# Fitting a minibinder to a Brix domain protein

The surface this binder covers is built around a helical stretch of the target, with loops at either end and strands alongside. It offers a mixture of acidic, basic and hydrophobic side chains, as well as exposed backbone. The target is a probable Brix domain-containing ribosomal biogenesis protein from Desulfurococcus, and the binder is a helical miniprotein of 76 residues.

Target sequence: MILVTTSHRPSQRTRSFTKDLSSVFPNSVRVTRGKKTIDDLVTEAYRSRVSFILVVGEKRGNPSLLNIYRVDSAVLPPRAVEMAVILLKGVRLSREIPDSQRVYNPRTIGVDYDGCSTDECFELADVLLTITSKASAAQPDVKILLEDRECIHMEFHSSTGHRVGPVIRVSRVVLYK

Starting binder: QFLGLSEEELKEIFEELHEELKDEFPILSYSEFKEVFLEVYEILKDNFDDSDEFNYDGFKSHYENRLFRKDKKQKR

Predicted starting complex, target first:
Amino acid sequence: MILVTTSHRPSQRTRSFTKDLSSVFPNSVRVTRGKKTIDDLVTEAYRSRVSFILVVGEKRGNPSLLNIYRVDSAVLPPRAVEMAVILLKGVRLSREIPDSQRVYNPRTIGVDYDGCSTDECFELADVLLTITSKASAAQPDVKILLEDRECIHMEFHSSTGHRVGPVIRVSRVVLYK
Amino acid sequence: QFLGLSEEELKEIFEELHEELKDEFPILSYSEFKEVFLEVYEILKDNFDDSDEFNYDGFKSHYENRLFRKDKKQKR
Repeated sequence: MILVTTSHRPSQRTRSFTKDLSSVFPNSVRVTRGKKTIDDLVTEAYRSRVSFILVVGEKRGNPSLLNIYRVDSAVLPPRAVEMAVILLKGVRLSREIPDSQRVYNPRTIGVDYDGCSTDECFELADVLLTITSKASAAQPDVKILLEDRECIHMEFHSSTGHRVGPVIRVSRVVLYK
Repeated sequence: QFLGLSEEELKEIFEELHEELKDEFPILSYSEFKEVFLEVYEILKDNFDDSDEFNYDGFKSHYENRLFRKDKKQKR
């Protein structure tokens, strides 16, 4: 489904956040950024048969944005196409969340947008629904819950209703054409 | 052809989803349901290819999200 990586020279907190993200998305591939270019990431995504790339950017050592690309394999060599940028107010790691649990090898994931009330929240839901479309189910192993509060809150719940993975506060969603 | 679906299969999926969802969005017309259906279908065409398997639950969830947005804007 997705290849998850970081900007260059990530903090430990950013690396932990990518681990938490990859744990809740089915068929995810977590990649150490190192010296890799975006083109290198496209090559790895193509070989791993994943359609999207998620790059976690940071500011002052904290996850501050998600760059989302789709892999365009209709051309050779394949290329990254900018899809969206999600600006973050902050994150909480799974280990920082009381009573959080682990999900192991989820097969399916869904988006719960019942808590959306703003256009921006529904736009985030559209992005997530596109990314997750091939792993959707009526009763998914993991649900992404979106809620408009002081900003958009994004959290992940297991099929038994327990919190899993990170909690993400979203300040802004920027879509590309 | 997209995601291995024929035009006939897409029409059947649309009619099935319309029958299931029309009462949840009573303000929306049949043509508005069809318009949103095609918008979601175009999103899939832009992001996946014919070798990718069609996922009904994912499509339905995406369709419902867009219907909900459209319904909210029309309720004023």

Every structure and every effect on binding described here comes from computation, not from experiment. Each design makes one or two swaps in the best binder so far, called the working design, and is compared with it.

## 1. R66M

Arg66, in the binder's third helix, lies against the target's Asp126 and forms a salt bridge with it. What happens when methionine, also long and flexible but uncharged, takes its place?

Result: The design is less likely to bind, by the model, and the swap is dropped. No reliable binding arrangement emerges. Methionine cannot pair with a carboxylate, so the missing charge is the likely cause.

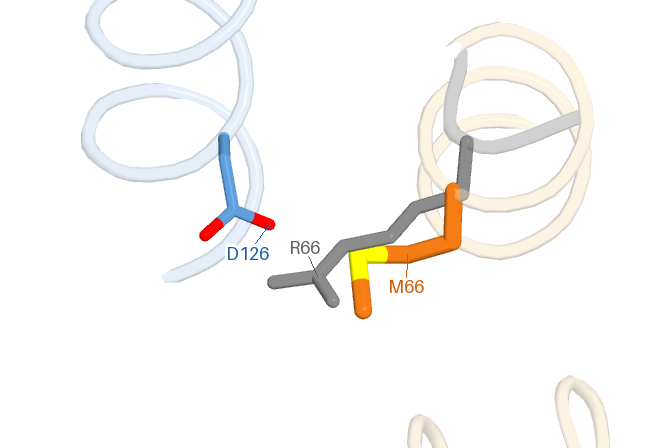
The R66M swap beside the target's Asp126, with the old side chain in gray, the new one in orange and target residues in blue. The close-ups each come from a single predicted structure, whose polar contacts are dashed; the text counts only contacts that most of the models share.

## 2. F48Y

The binder's Phe48 sits in a loop and rests against the target's Phe52, Ser133 and Lys134. What does adding a hydroxyl to its ring do?

Result: The modelled interface improves, and F48Y enters the working design. Tyr48 still meets the target's Phe52 and Lys134, and now hydrogen-bonds to Ser133 and the backbone of Thr130. Giving those polar groups a partner seems to outweigh losses elsewhere: the binder's Asn65 no longer bonds to the target's Asp126, and its Lys72 no longer packs against the target's Phe122.

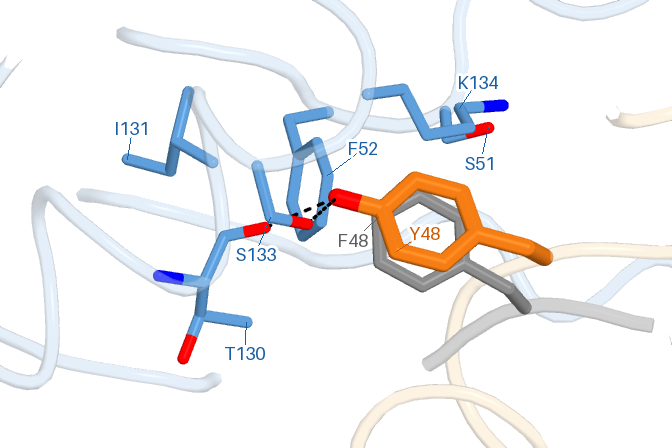
F48Y among the target's Phe52, Thr130, Ser133 and Lys134.

## 3. H62Y

In the binder's third helix, His62 hydrogen-bonds to the target's Asp126 and nestles against that residue, Leu129 and Thr130. How does tyrosine fare here?

Result: It comes out behind in the prediction and is not kept. The binder's placement becomes uncertain. Tyrosine can donate a hydrogen bond too, but from farther out, so it may overshoot the aspartate and crowd the target's helix.

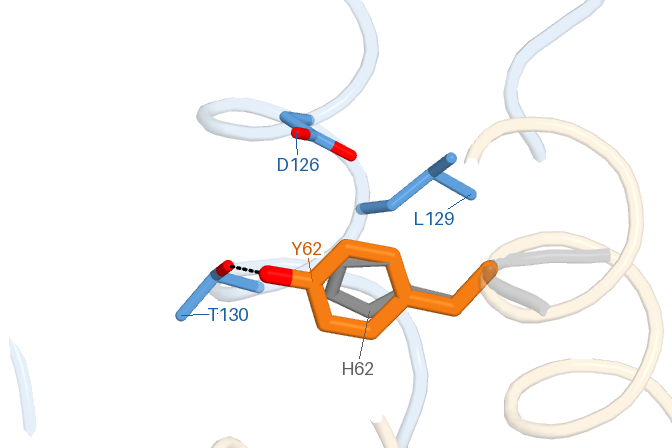
H62Y next to the target's Asp126, Leu129 and Thr130.

## 4. D46G

Asp46, in the binder's second helix, hydrogen-bonds through its backbone to the target's Arg70. What follows if glycine removes the side chain?

Result: The prediction is about level, and the working design keeps aspartate. Gly46 only grazes the target's Arg70, which suggests that neither the acidic group nor that backbone bond contributes much.

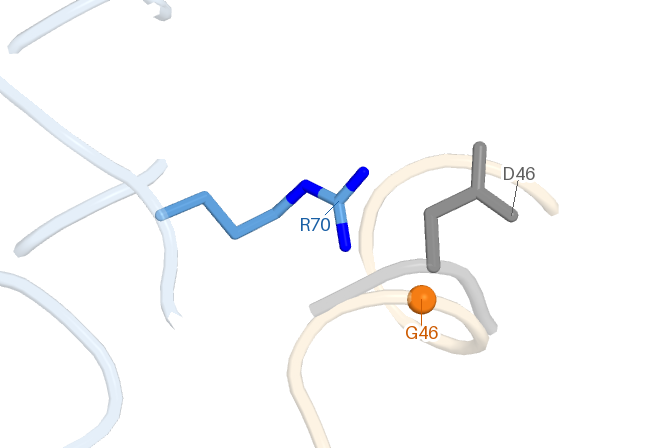
D46G near the target's Arg70.

## 5. D46A

The binder's Asp46, with its backbone bond to the target's Arg70, now becomes alanine. Does a small, helix-favoring side chain make a difference?

Result: The modelled interface is essentially unchanged, and the swap is not adopted. Ala46 retains the backbone bond. Taken with glycine, this points to a position that asks little of its side chain.

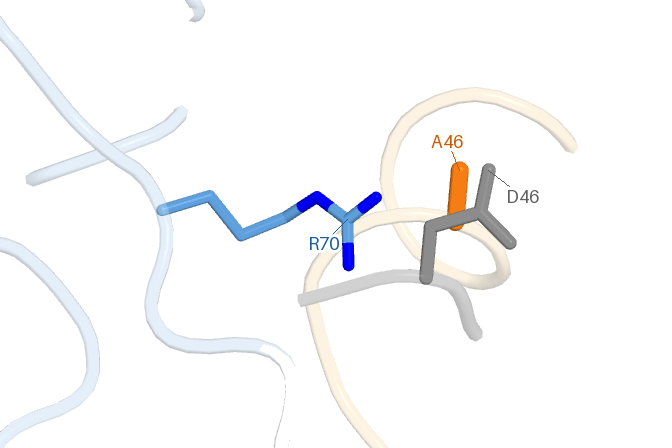
D46A near the target's Arg70.

## 6. G58Y

Gly58, in the binder's third helix, makes only glancing contact with the target's Ser133 and Ser136. What does a tyrosine ring do in this spot?

Result: The modelled interface deteriorates sharply, so glycine stays. The model cannot settle on a position for the binder. Glycine probably lets the two chains approach closely, leaving no room for a ring: a residue with little contact need not have empty space beside it.

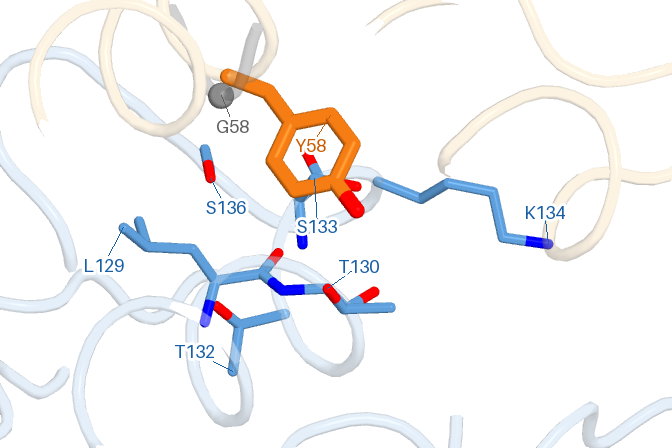
G58Y laid onto the earlier design's pose, near the target's Leu129, Thr130, Ser133 and Ser136.

## 7. L44K and N47Q

Both swaps fall in the binder's second helix. Leu44 just brushes the target's Ser133, while Asn47 lies against the target's Phe52, Arg70 and Thr130 and hydrogen-bonds to Arg70. How do a new positive charge and a longer amide work together?

Result: By the model, this design is less likely to bind, and neither swap is kept. It yields no dependable complex. Lysine may disturb the binder's own packing, or glutamine may misplace the amide, but the two effects cannot be separated.

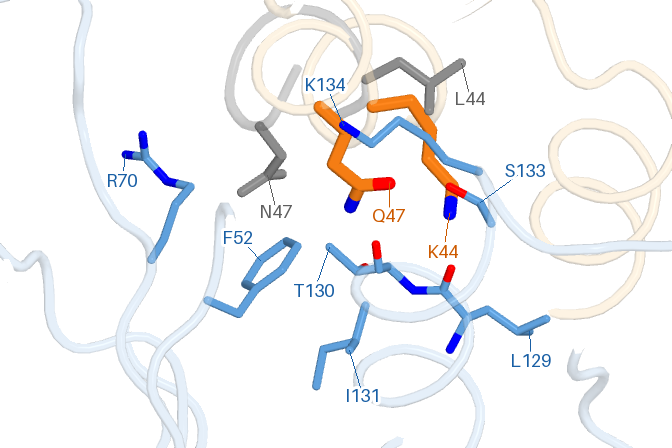
L44K and N47Q laid onto the earlier design's pose, near the target's Phe52, Arg70, Thr130 and Ser133.

## 8. N65V

Asn65, in the binder's third helix, touches the target's Tyr113 and Leu129. Its backbone hydrogen-bonds to Tyr113, and its side chain to the backbone of the target's Phe122. How does hydrophobic valine fit?

Result: The design falls behind in the prediction and is set aside, with no clear docking position. Valine is short and branches right beside the backbone, a shape that helices disfavor. It may give up the side-chain hydrogen bond without reaching far enough to compensate.

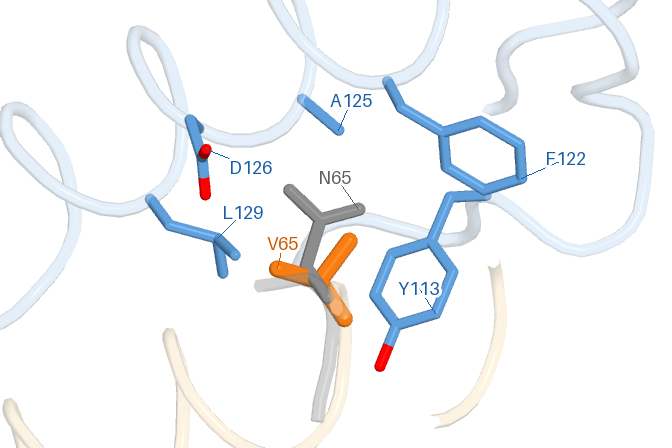
N65V among the target's Tyr113, Phe122, Ala125, Asp126 and Leu129.

## 9. D57Q

Asp57, early in the binder's third helix, rests on Ala137 in a target loop. What changes with a longer, neutral glutamine?

Result: The design is about as likely to bind as before, by the model, and aspartate remains. Gln57 touches the target's Ala138 as well as Ala137. Extra contact at this edge apparently adds little, and the negative charge seems dispensable.

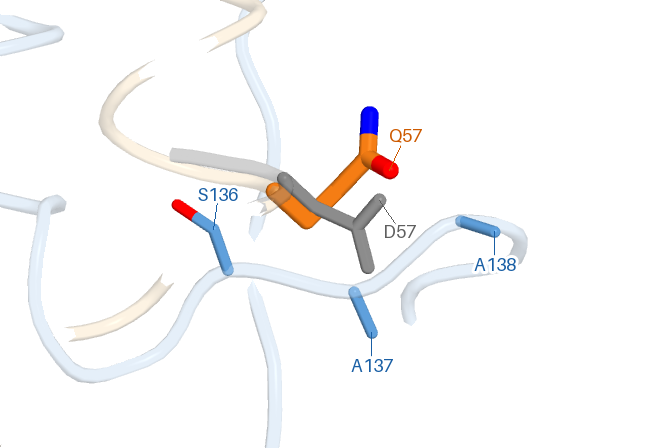
D57Q beside the target's Ser136, Ala137 and Ala138.

## 10. F68K

Phe68, in the binder's third helix, lies against the target's Tyr113 and Phe122. What comes of trading its ring for a lysine?

Result: This design comes out far ahead in the prediction and becomes the working design. Lys68 keeps contact with both target rings and adds a salt bridge to the target's Asp114. Its hydrocarbon stem probably stands in for phenylalanine while its charged tip finds the acid. Nearby, the binder's Lys72 gives up a hydrogen bond to the backbone of the target's Ser117 and returns to Phe122.

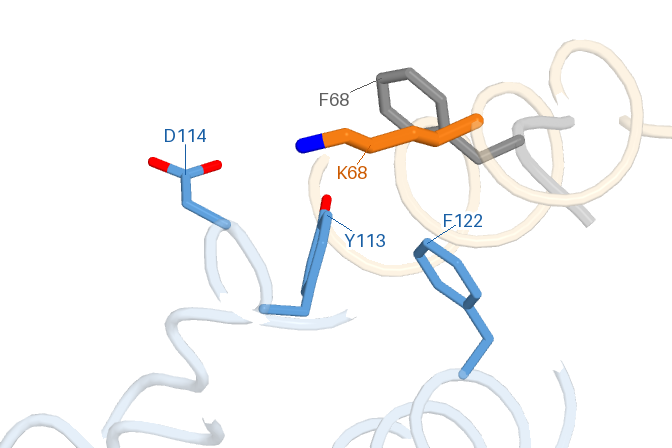
F68K with the target's Tyr113, Asp114 and Phe122.

## 11. N55Q

The binder's loop residue Asn55 sits against the target's Ser133, Lys134 and Ser136 and hydrogen-bonds to the backbone of each. What happens when glutamine carries the same amide one carbon farther out?

Result: The model finds the design much less likely to bind and cannot place it with confidence. Asparagine stays. Backbone groups have little freedom to follow a shifted partner, so this network probably depends on exact side-chain length.

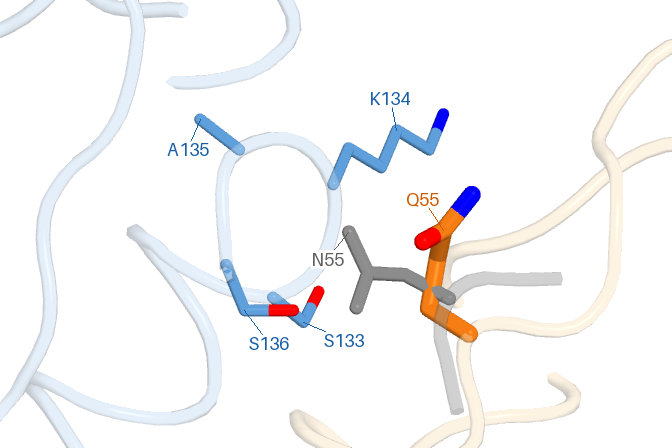
N55Q along the target's Ser133, Lys134, Ala135 and Ser136.

## 12. D52W and K72Y

The binder's loop residue Asp52 forms a salt bridge with the target's Lys134, and Lys72, in its third helix, leans on the target's Phe122. How does the interface respond to aromatic rings at both positions?

Result: The modelled interface deteriorates greatly, and both swaps are discarded. Trp52 still touches the target's Lys134 but cannot form the salt bridge, while Tyr72 meets the target's Ser117 and Phe122. The binder's Arg69 gains a salt bridge to the target's Asp119, and its Asn55 loses packing against the target's Ser133 and Lys134. A loosened loop is a plausible cause, although neither swap is tested alone.

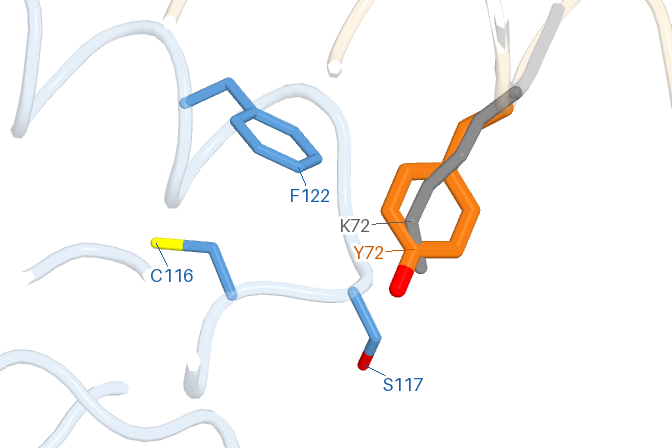
K72Y beside the target's Cys116, Ser117 and Phe122.

## 13. D52E and H62W

The binder's Asp52 pairs with the target's Lys134, and its His62 bonds to the target's Asp126 while touching Leu129 and Thr130. What do a longer acid and a larger ring do together?

Result: The pair lands far behind in the prediction and is not carried forward. No convincing bound arrangement appears. Crowding by tryptophan would agree with the H62Y design, but glutamate may share the blame.

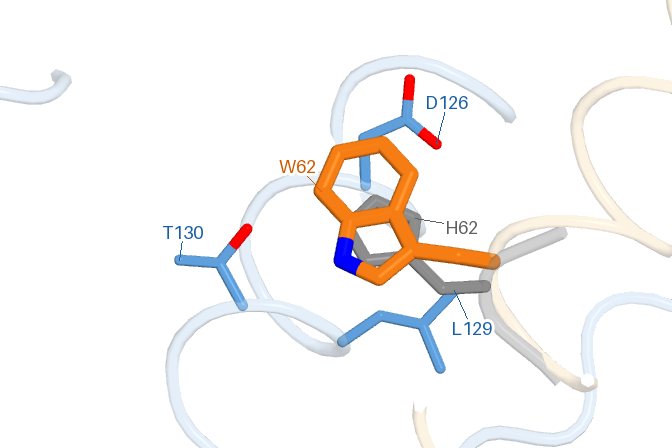
H62W next to the target's Asp126, Leu129 and Thr130.

## 14. E64D and R69H

In the binder's third helix, Glu64 hardly reaches the target's Tyr113. Arg69 lies against the target's Phe122 and Glu123, forming a salt bridge with the latter. What is the effect of shortening both side chains?

Result: The modelled interface improves, and both swaps join the working design. Asp64 now packs against the target's Tyr113 and hydrogen-bonds to it. His69 lets go of the target's Glu123, stays on Phe122, and touches and hydrogen-bonds to Asp119. The binder's Asn65 loses its backbone bond to the target's Tyr113. The shorter side chains may suit the spacing better, though neither can be credited alone.

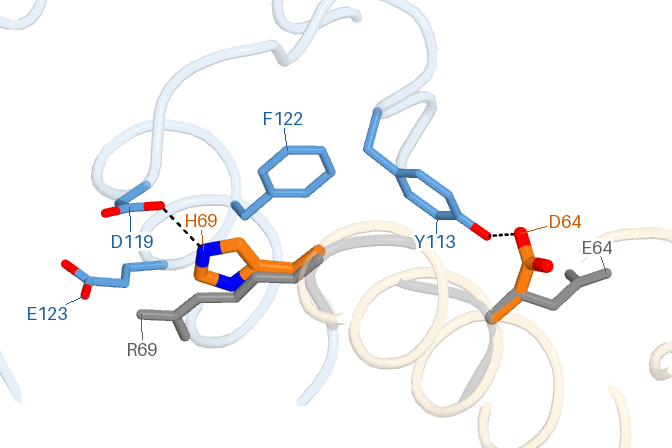
E64D and R69H with the target's Tyr113, Asp119, Phe122 and Glu123.

## 15. Y48W

The binder's Tyr48 now rests against the target's Phe52, Ser133 and Lys134, and hydrogen-bonds to the backbone of Thr130 and Ile131. How does tryptophan compare?

Result: Binding becomes less likely, by the model, so tyrosine is retained. Trp48 touches the target's Ser133 and Lys134 and bonds to Ser133, but loses Phe52 and the backbone bonds. The binder's Asp57 also slips off the target's Ala138. Since tyrosine outdoes both phenylalanine and tryptophan, the site seems to favor a single ring tipped with a hydroxyl.

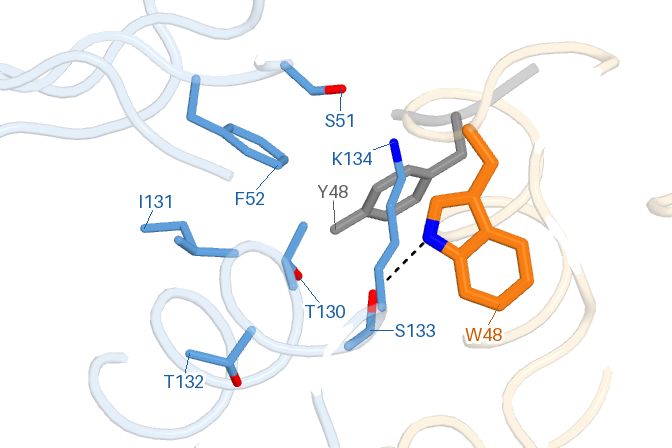
Y48W among the target's Phe52, Thr130, Ile131, Ser133 and Lys134.

## 16. N65L

The binder's Asn65 touches the target's Tyr113 and Leu129 and hydrogen-bonds to the backbone of Phe122. What does leucine, similar in shape but nonpolar, do here?

Result: Leucine comes out ahead in the prediction and is kept. Leu65 packs against the target's Tyr113, Phe122, Ala125, Asp126 and Leu129, and its backbone bonds to Tyr113. Valine's earlier setback suggests that hydrophobicity alone is not enough, although the working design has changed since then. Leucine branches farther out and suits a helix, which probably lets it fill this hollow.

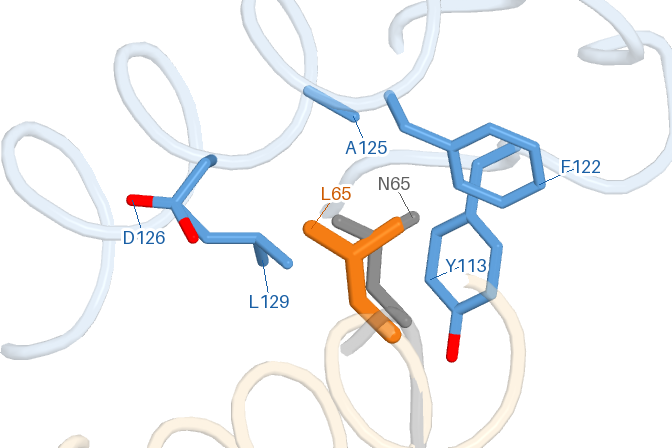
N65L among the target's Tyr113, Phe122, Ala125, Asp126 and Leu129.

## What the target wants from a binder

The best design overall combines F48Y, E64D, N65L, F68K and R69H. It comes out far ahead of the starting binder in the prediction, and its interface is modelled with confidence.

Final binder: QFLGLSEEELKEIFEELHEELKDEFPILSYSEFKEVFLEVYEILKDNYDDSDEFNYDGFKSHYDLRLKHKDKKQKR

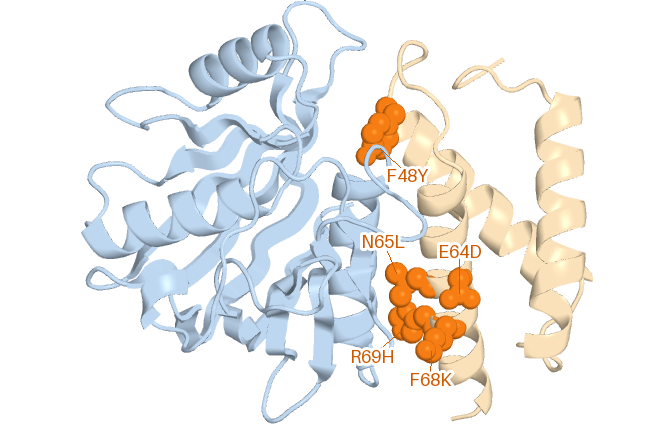
The whole final complex, with the target in pale blue, the binder in pale orange and the side chains that differ from the start as orange spheres.

In the binder's loop, the predictions favor side chains that reach the target's backbone precisely: tyrosine at 48, bonding to the target's Thr130 and Ile131, and asparagine at 55, bonding to the target's Ser133, Lys134 and Ser136. The binder's Asn47 and Asp52 hold the target's Arg70 and Lys134 respectively, but they are only changed alongside other residues, so their importance is less certain.

Along the binder's third helix, the predictions favor hydrophobic packing flanked by partners for the target's acids. Leucine at 65 fills the hollow by the target's Tyr113, Phe122 and Leu129. Lysine at 68 lies across the target's aromatic rings to reach Asp114, while histidine at 62 and arginine at 66 engage the target's Asp126. Aspartate at 64 and histidine at 69 are favored as a pair. Binder positions 46 and 57 tolerate the swaps tried.

The predictions argue against large rings at binder positions 58 and 62, tryptophan at 48, a longer amide at 55, valine at 65 and loss of the charge at 66. Across this surface, they favor the right reach and a matching polar group over added bulk.